The target is UPF0235 protein E0L93_07075 from Rubrobacteraceae, possibly a single domain of it: MIEEGDGVRINLRVSPGAKRTEVKGLYGGDALKLSVAAPPVGGRANDEIRRFLARSAGVPVSRVEIVRGGSGRSKQVAIRGIGARAVREALGP

The starting binder is a nanobody (VHH): QVQLVESGGGLVQAEGSLRLSCLVSGDVFDLLNIGWYRQAPGKQREFVARIGYADRLTYADSVRGRFTISKDNSKKTLYLQMGSLQPEDTAVYYCRLIAGGAYWGQGTQVTVSS

Backbone model:
Amino acid sequence: MIEEGDGVRINLRVSPGAKRTEVKGLYGGDALKLSVAAPPVGGRANDEIRRFLARSAGVPVSRVEIVRGGSGRSKQVAIRGIGARAVREALGP
Amino acid sequence: QVQLVESGGGLVQAEGSLRLSCLVSGDVFDLLNIGWYRQAPGKQREFVARIGYADRLTYADSVRGRFTISKDNSKKTLYLQMGSLQPEDTAVYYCRLIAGGAYWGQGTQVTVSS
Repeated sequence: MIEEGDGVRINLRVSPGAKRTEVKGLYGGDALKLSVAAPPVGGRANDEIRRFLARSAGVPVSRVEIVRGGSGRSKQVAIRGIGARAVREALGP
Repeated sequence: QVQLVESGGGLVQAEGSLRLSCLVSGDVFDLLNIGWYRQAPGKQREFVARIGYADRLTYADSVRGRFTISKDNSKKTLYLQMGSLQPEDTAVYYCRLIAGGAYWGQGTQVTVSS
């Protein structure tokens, strides 16, 4: 993930339709692999991703935006008002 | 801002139990992504337990089955019930909240005597 302004950008590889939304590890060495407890239709997976990241990082959902790959499995997300270290702590052990 | 105050530490014999509390004050949304860490003398701070997304509980392997994390959102309090305590559990225990950044309490000392 890359710090940008007052926030971070995160590359994701998502697996929708899972039982639980959780981090599964790295994908391709530079993206975060995420299972998503929502179907890949009607923006529902994107909503679940935004909720997961927001609640994990302790920021409002409005600070989480999918900036690239809205309809694909490879996505880029921006989270405002948080540093990369805090995001790593939020998403890791 | 946000403040965290731990309590409930003390001296206890091996195989004993303690319950830690962490009172959270300030402007926070909820007790989402909140947990316990500990630091023994001369060692790095290590993860103990966390309540995360969808109230998922996560424990370090060294405490799984012996420690139970819980929260009471109405009291803005996080708990750690520690059972079957061993001398290796001796440490300062810290509460941590992620709310747009990490907030830490001052810590509470737990000492387990043999």

Residues are numbered sequentially along each chain, without an antibody numbering scheme. The site on the target includes a helical stretch from Glu48 to Ala57, the loop just after it, a second helix carrying Arg85 to Ala90, and the tail at Gly92 and Pro93, with Arg20, Thr21 and Glu22 to one side. All three of the nanobody's CDR loops reach this surface.

Every structure and effect described here comes from computational prediction, and none is measured. Each candidate carries one substitution in the binder and is compared with the parent, meaning the best design up to that point.

What does p.Arg56Lys do in CDR2? It is predicted to be neutral. The binder's Arg56 forms a salt bridge with the target's Glu22 while lying close to the like charge of target Arg20. Lysine keeps the salt bridge and packs against Arg20, so one long, positive side chain seems to serve as well as the other. The starting design remains the parent.

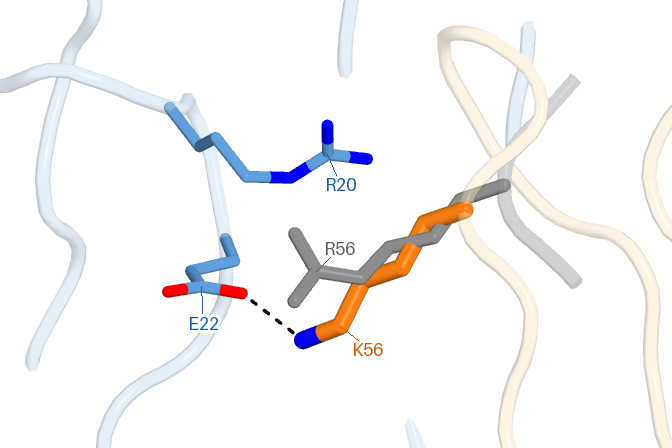
The p.Arg56Lys substitution near target Arg20 and Glu22, with the old side chain in gray, the new one in orange and target residues in blue. Dashes in these pictures mark polar contacts in a single prediction; only those that persist from model to model count as bonds in the text.

How does p.Leu32Asn fare in CDR1? Predicted affinity increases. Leucine only rests against the target's Arg55, whereas the similarly sized asparagine has an amide that hydrogen bonds to that residue's backbone. The binder's Asp30 also gains a salt bridge with Arg55, and its Ile98 meets target Glu89. In exchange, framework Phe47 leaves target Pro93, and binder Arg50 loses a hydrogen bond to the backbone of target Gly92. A polar residue may suit this charged spot better than leucine, though with so much shifting, no single contact can be credited. Asn32 is carried forward.

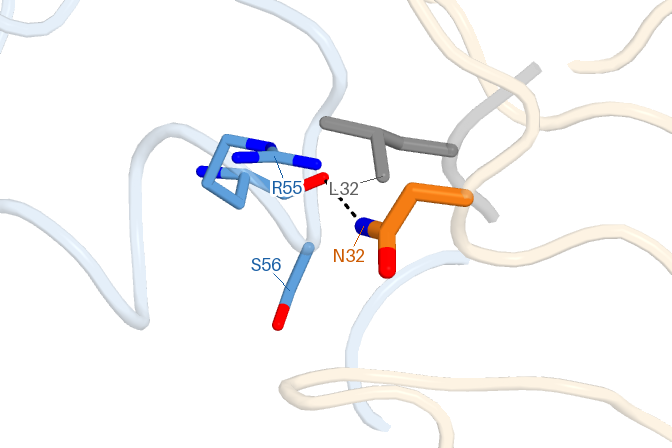
The p.Leu32Asn substitution beside target Arg55 and Ser56.

What follows from p.Leu57Thr in CDR2? Predicted affinity stays about the same. Neither leucine nor the smaller, more polar threonine makes lasting contact with the target, which probably explains the indifference. The parent keeps Leu57.

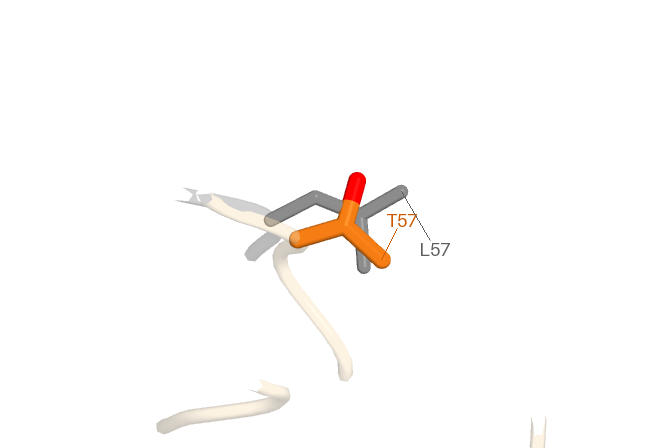
The p.Leu57Thr substitution, with no target residue near enough to be drawn.

What is the effect of p.Gly100Asn in CDR3? It is predicted to be strongly deleterious. In the parent, the backbone of Gly100 hydrogen bonds to the backbone of the target's Ala57 and Gly58, where the helix gives way to a loop. With asparagine, the complex cannot be modelled with confidence, so there are no new contacts to read. Glycine has no side chain and can adopt backbone angles that are costly for most residues, and either property could be what permits so close an approach. Gly100 stays.

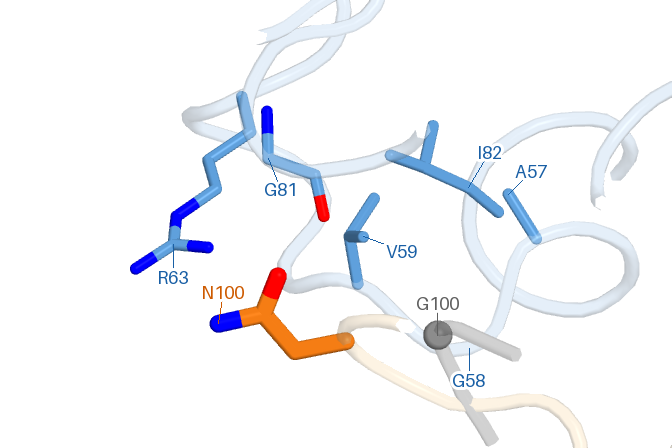
The p.Gly100Asn substitution with target Ala57, Gly58, Val59, Arg63, Gly81 and Ile82.

How does p.Ala102Ile, also in CDR3, compare with the parent? Predicted affinity increases. Alanine only grazes the target's Glu89, while isoleucine lies against Arg85, Ala86 and Glu89 along the second helix. Arginine and glutamate have nonpolar stems beneath their charged tips, and together with an alanine these can offer a good surface for a branched hydrocarbon side chain. The binder's Arg96 also gains a salt bridge with Glu89, while its Ile98 loses touch with that residue. The fuller packing and the new charge pair plausibly both contribute, and Ile102 joins Asn32 in the parent.

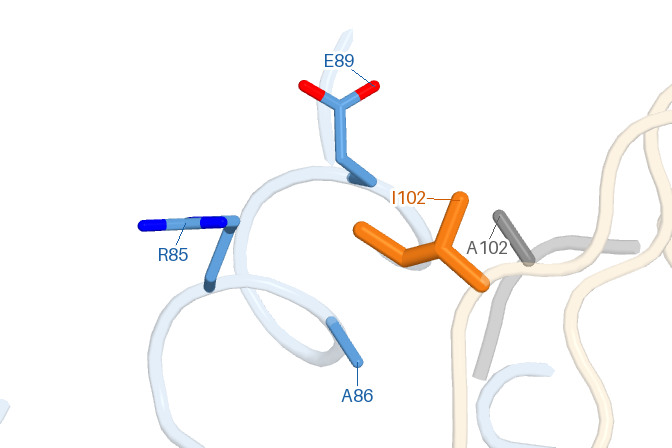
The p.Ala102Ile substitution against target Arg85, Ala86 and Glu89.

What happens with p.Ile98Phe in the same loop? Predicted affinity decreases sharply. The binder's Ile98 packs against the target's Ala57 and Ala90, one from each helix, and the phenylalanine candidate yields no reliable binding pose. Both side chains are hydrophobic, so size and shape are the likely problem: a rigid ring may not fit where isoleucine nestles between the helices. Ile98 is retained.

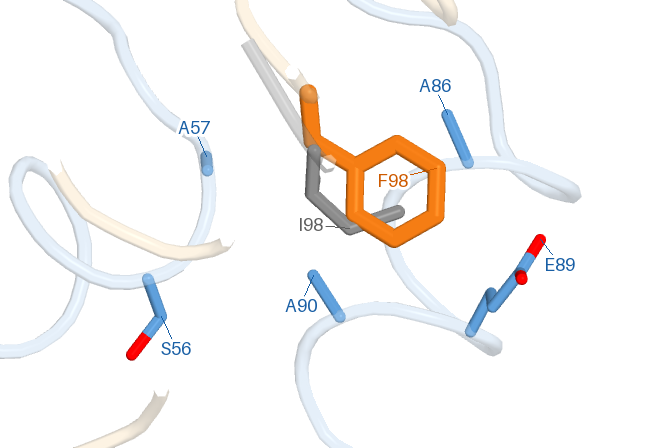
The p.Ile98Phe substitution among target Ser56, Ala57, Ala86, Glu89 and Ala90.

Back in CDR1, what does p.Asn32Phe bring? The substitution is predicted to be neutral. Asparagine both packs against the target's Arg55 and hydrogen bonds to its backbone. Phenylalanine keeps only the packing, and the salt bridge from binder Asp30 to Arg55 disappears too. An aromatic face can sit favorably against arginine, which might make up for these losses in a way leucine does not. Polarity is therefore not a strict requirement at this position. The parent keeps Asn32.

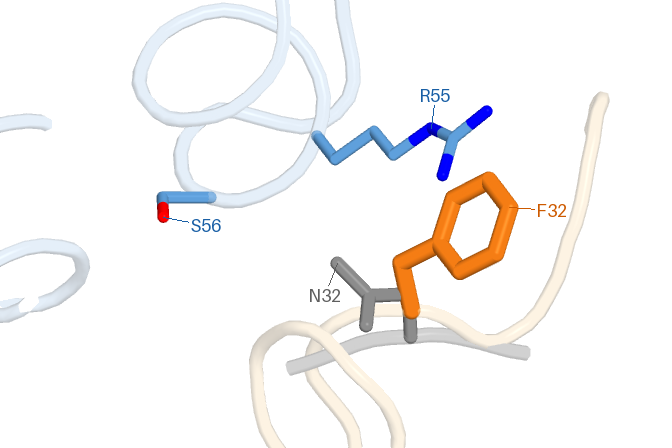
The p.Asn32Phe substitution beside target Arg55 and Ser56.

Does p.Asp30Glu in CDR1 make a difference? Predicted affinity is essentially unchanged. The binder's Asp30 forms a salt bridge with the target's Arg55, whereas glutamate, with the same charge on a longer arm, only brushes it. As in the previous candidate, the salt bridge goes at no evident cost, suggesting that it adds little. Asp30 stays in place.

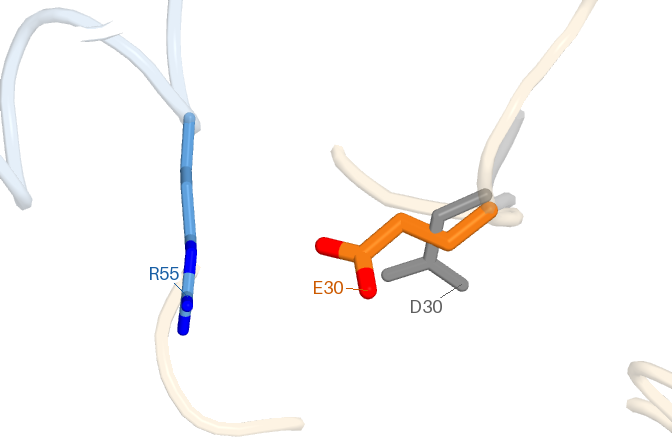
The p.Asp30Glu substitution near target Arg55.

What comes of p.Ala99Leu in CDR3? It is predicted to be beneficial. Alanine makes only glancing contact with the target's Ala57 and Gly58, while leucine packs against Gly58. A glycine leaves the target's backbone uncovered, and a longer nonpolar side chain can lie across it. No other contact changes are seen, so this added packing is the likeliest source of the gain. Leu99 becomes part of the parent.

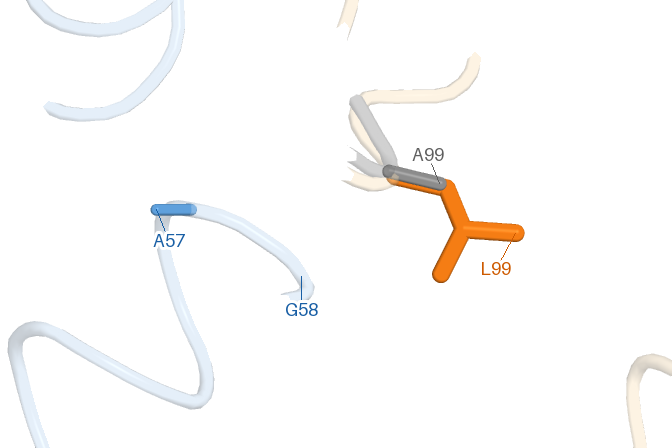
The p.Ala99Leu substitution next to target Ala57 and Gly58.

How does p.Ile102Phe turn out in CDR3? There is a large decrease in predicted affinity. Phenylalanine touches the same target residues as isoleucine, namely Arg85, Ala86 and Glu89, but contacts elsewhere give way. The binder's Asn32 and Asn33 lose their hydrogen bonds to the backbone of target Arg55 and Ala90, respectively, and its Tyr53 leaves target Thr21. The bulkier ring may tilt the nanobody enough to loosen the other loops. Taken with the alanine result, this points to a preference for intermediate size, and Ile102 is kept.

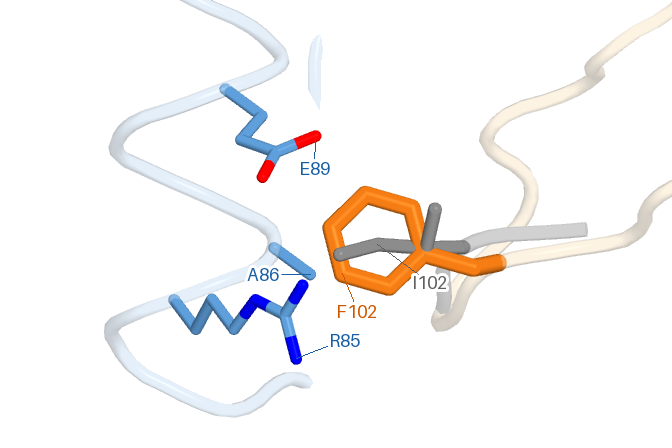
The p.Ile102Phe substitution against target Arg85, Ala86 and Glu89.

What about p.Leu99Tyr in the same loop? The predicted effect is neutral. Tyrosine packs against the target's Gly58 just as leucine does, and its ring and hydroxyl find no further partner. This position seems to reward reaching Gly58 while leaving room for extra bulk, unlike positions 98 and 102. Leu99 remains in the parent.

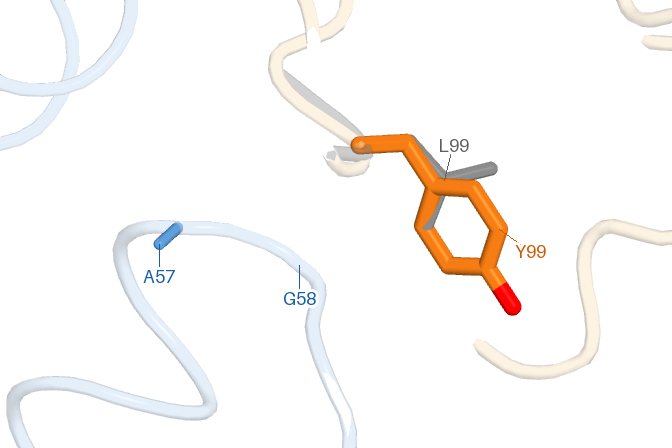
The p.Leu99Tyr substitution next to target Ala57 and Gly58.

What is the result of p.Arg96Asp in CDR3? It is predicted to be highly deleterious. The binder's Arg96 forms a salt bridge with the target's Glu89, and with aspartate no trustworthy pose emerges. A short, negative side chain would remove that attraction and could repel Glu89. This is a reasonable explanation, but a charge reversal alone cannot separate the lost bridge from added repulsion or a disturbed loop. The parent keeps Arg96.

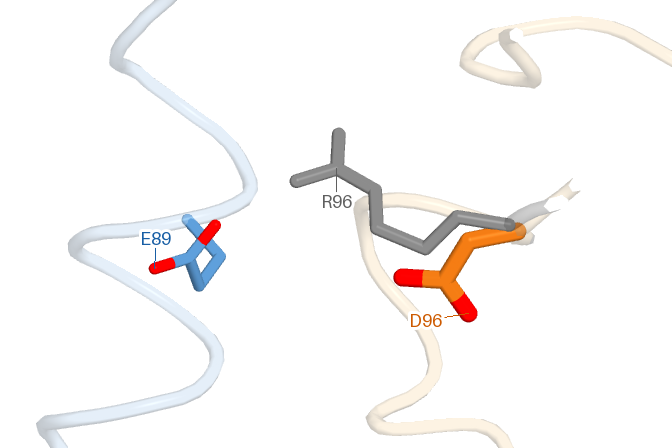
The p.Arg96Asp substitution laid onto the parent's pose, with target Glu89.

Returning to CDR2, what does p.Arg56Thr do? Predicted affinity holds about level. The short, uncharged threonine gives up the salt bridge to the target's Glu22 and has only faint contact with target Arg20. It also removes the positive charge that sat beside Arg20, so lost attraction and relieved repulsion may cancel, or both may be weak. Arg56 is retained.

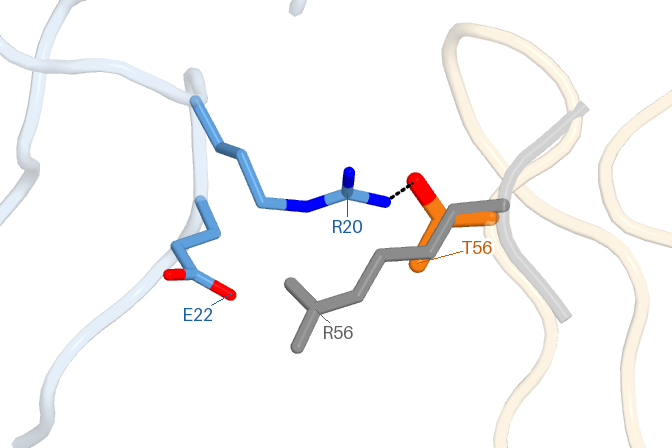
The p.Arg56Thr substitution near target Arg20 and Glu22.

And p.Arg56Gln at the same position? This too is predicted to be neutral. Glutamine reaches farther than threonine and packs against the target's Arg20, without arginine's salt bridge to Glu22. That packing brings no apparent advantage, and the parent is unchanged.

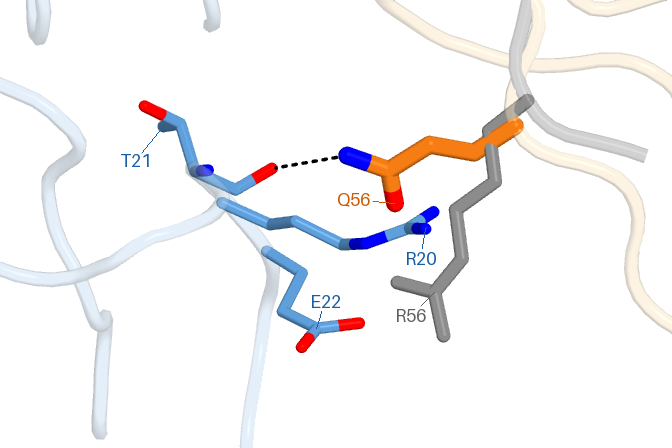
The p.Arg56Gln substitution near target Arg20, Thr21 and Glu22.

How does p.Arg56His compare? Predicted affinity again shows no real change. Histidine's ring rests against the target's Arg20, and the salt bridge to Glu22 is absent. With arginine, lysine, threonine, glutamine and histidine all faring alike, this position appears to contribute little on balance. Arg56 stays.

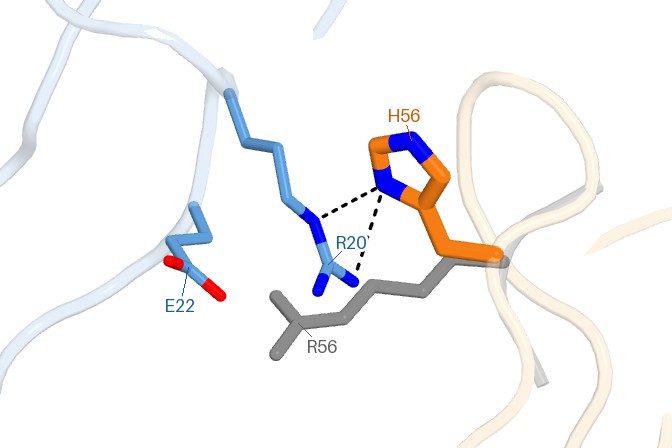
The p.Arg56His substitution near target Arg20 and Glu22.

What does p.Tyr53Ser do in CDR2? Predicted affinity decreases greatly. The binder's Tyr53 packs among the target's Thr21, Glu48, Arg51, Phe52 and Arg55, and hydrogen bonds to Glu48. Serine keeps a hydroxyl but lacks the ring and its reach, and it instead touches and hydrogen bonds to target Ser56. Meanwhile, binder Asn32 and Asn33 lose their hydrogen bonds to the backbone of target Arg55 and Ala90, and binder Ile98 leaves target Ala57. Tyrosine seems to act as an anchor that also holds the other loops in position. Tyr53 is kept.

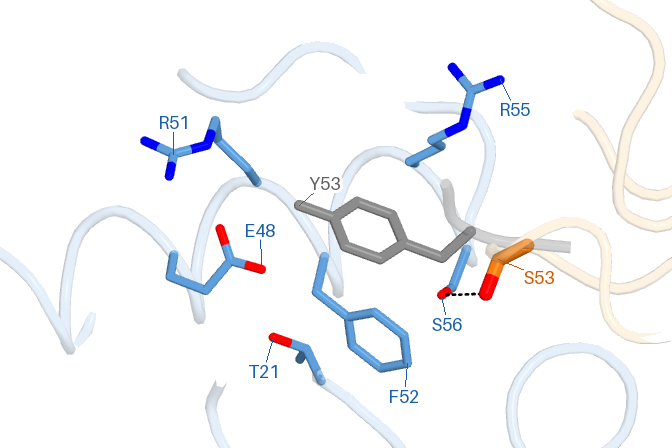
The p.Tyr53Ser substitution with target Thr21, Glu48, Arg51, Phe52, Arg55 and Ser56.

The best design overall combines p.Leu32Asn, p.Ala102Ile and p.Ala99Leu. Its predicted affinity is far higher than that of the starting nanobody, and its interface is modelled with confidence. Its sequence is: QVQLVESGGGLVQAEGSLRLSCLVSGDVFDLNNIGWYRQAPGKQREFVARIGYADRLTYADSVRGRFTISKDNSKKTLYLQMGSLQPEDTAVYYCRLILGGIYWGQGTQVTVSS

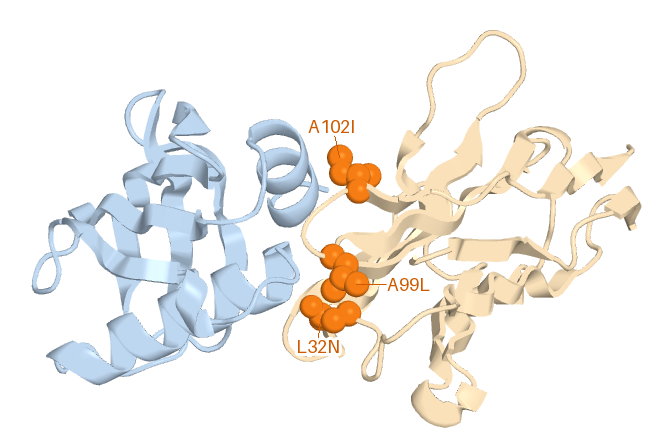
The whole final complex, with the target in pale blue, the binder in pale orange and the side chains that differ from the start as orange spheres.

For this target, the predictions favor a binder with a tyrosine at position 53, set against the helix from Glu48 to Arg55, and a closely fitted CDR3. In that loop they favor arginine at 96 facing target Glu89, isoleucine at 98 between target Ala57 and Ala90, glycine at 100 for backbone pairing, and a medium-sized aliphatic residue such as isoleucine at 102 along the second helix. Position 99 does best with a side chain long enough to cover target Gly58, whether leucine or tyrosine. At 32, asparagine is favored over leucine, and phenylalanine does about as well as asparagine. The binder's Asn33 and Arg50 also hydrogen bond to the target's backbone in the best design, though neither is varied here.

Binder positions 30, 56 and 57 accept the substitutions tried, and the salt bridges to target Arg55 and Glu22 look dispensable. The predictions argue against shrinking Tyr53 to serine, giving position 100 a side chain such as asparagine's, reversing the charge at 96, or placing a bulky ring like phenylalanine's at 98 or 102.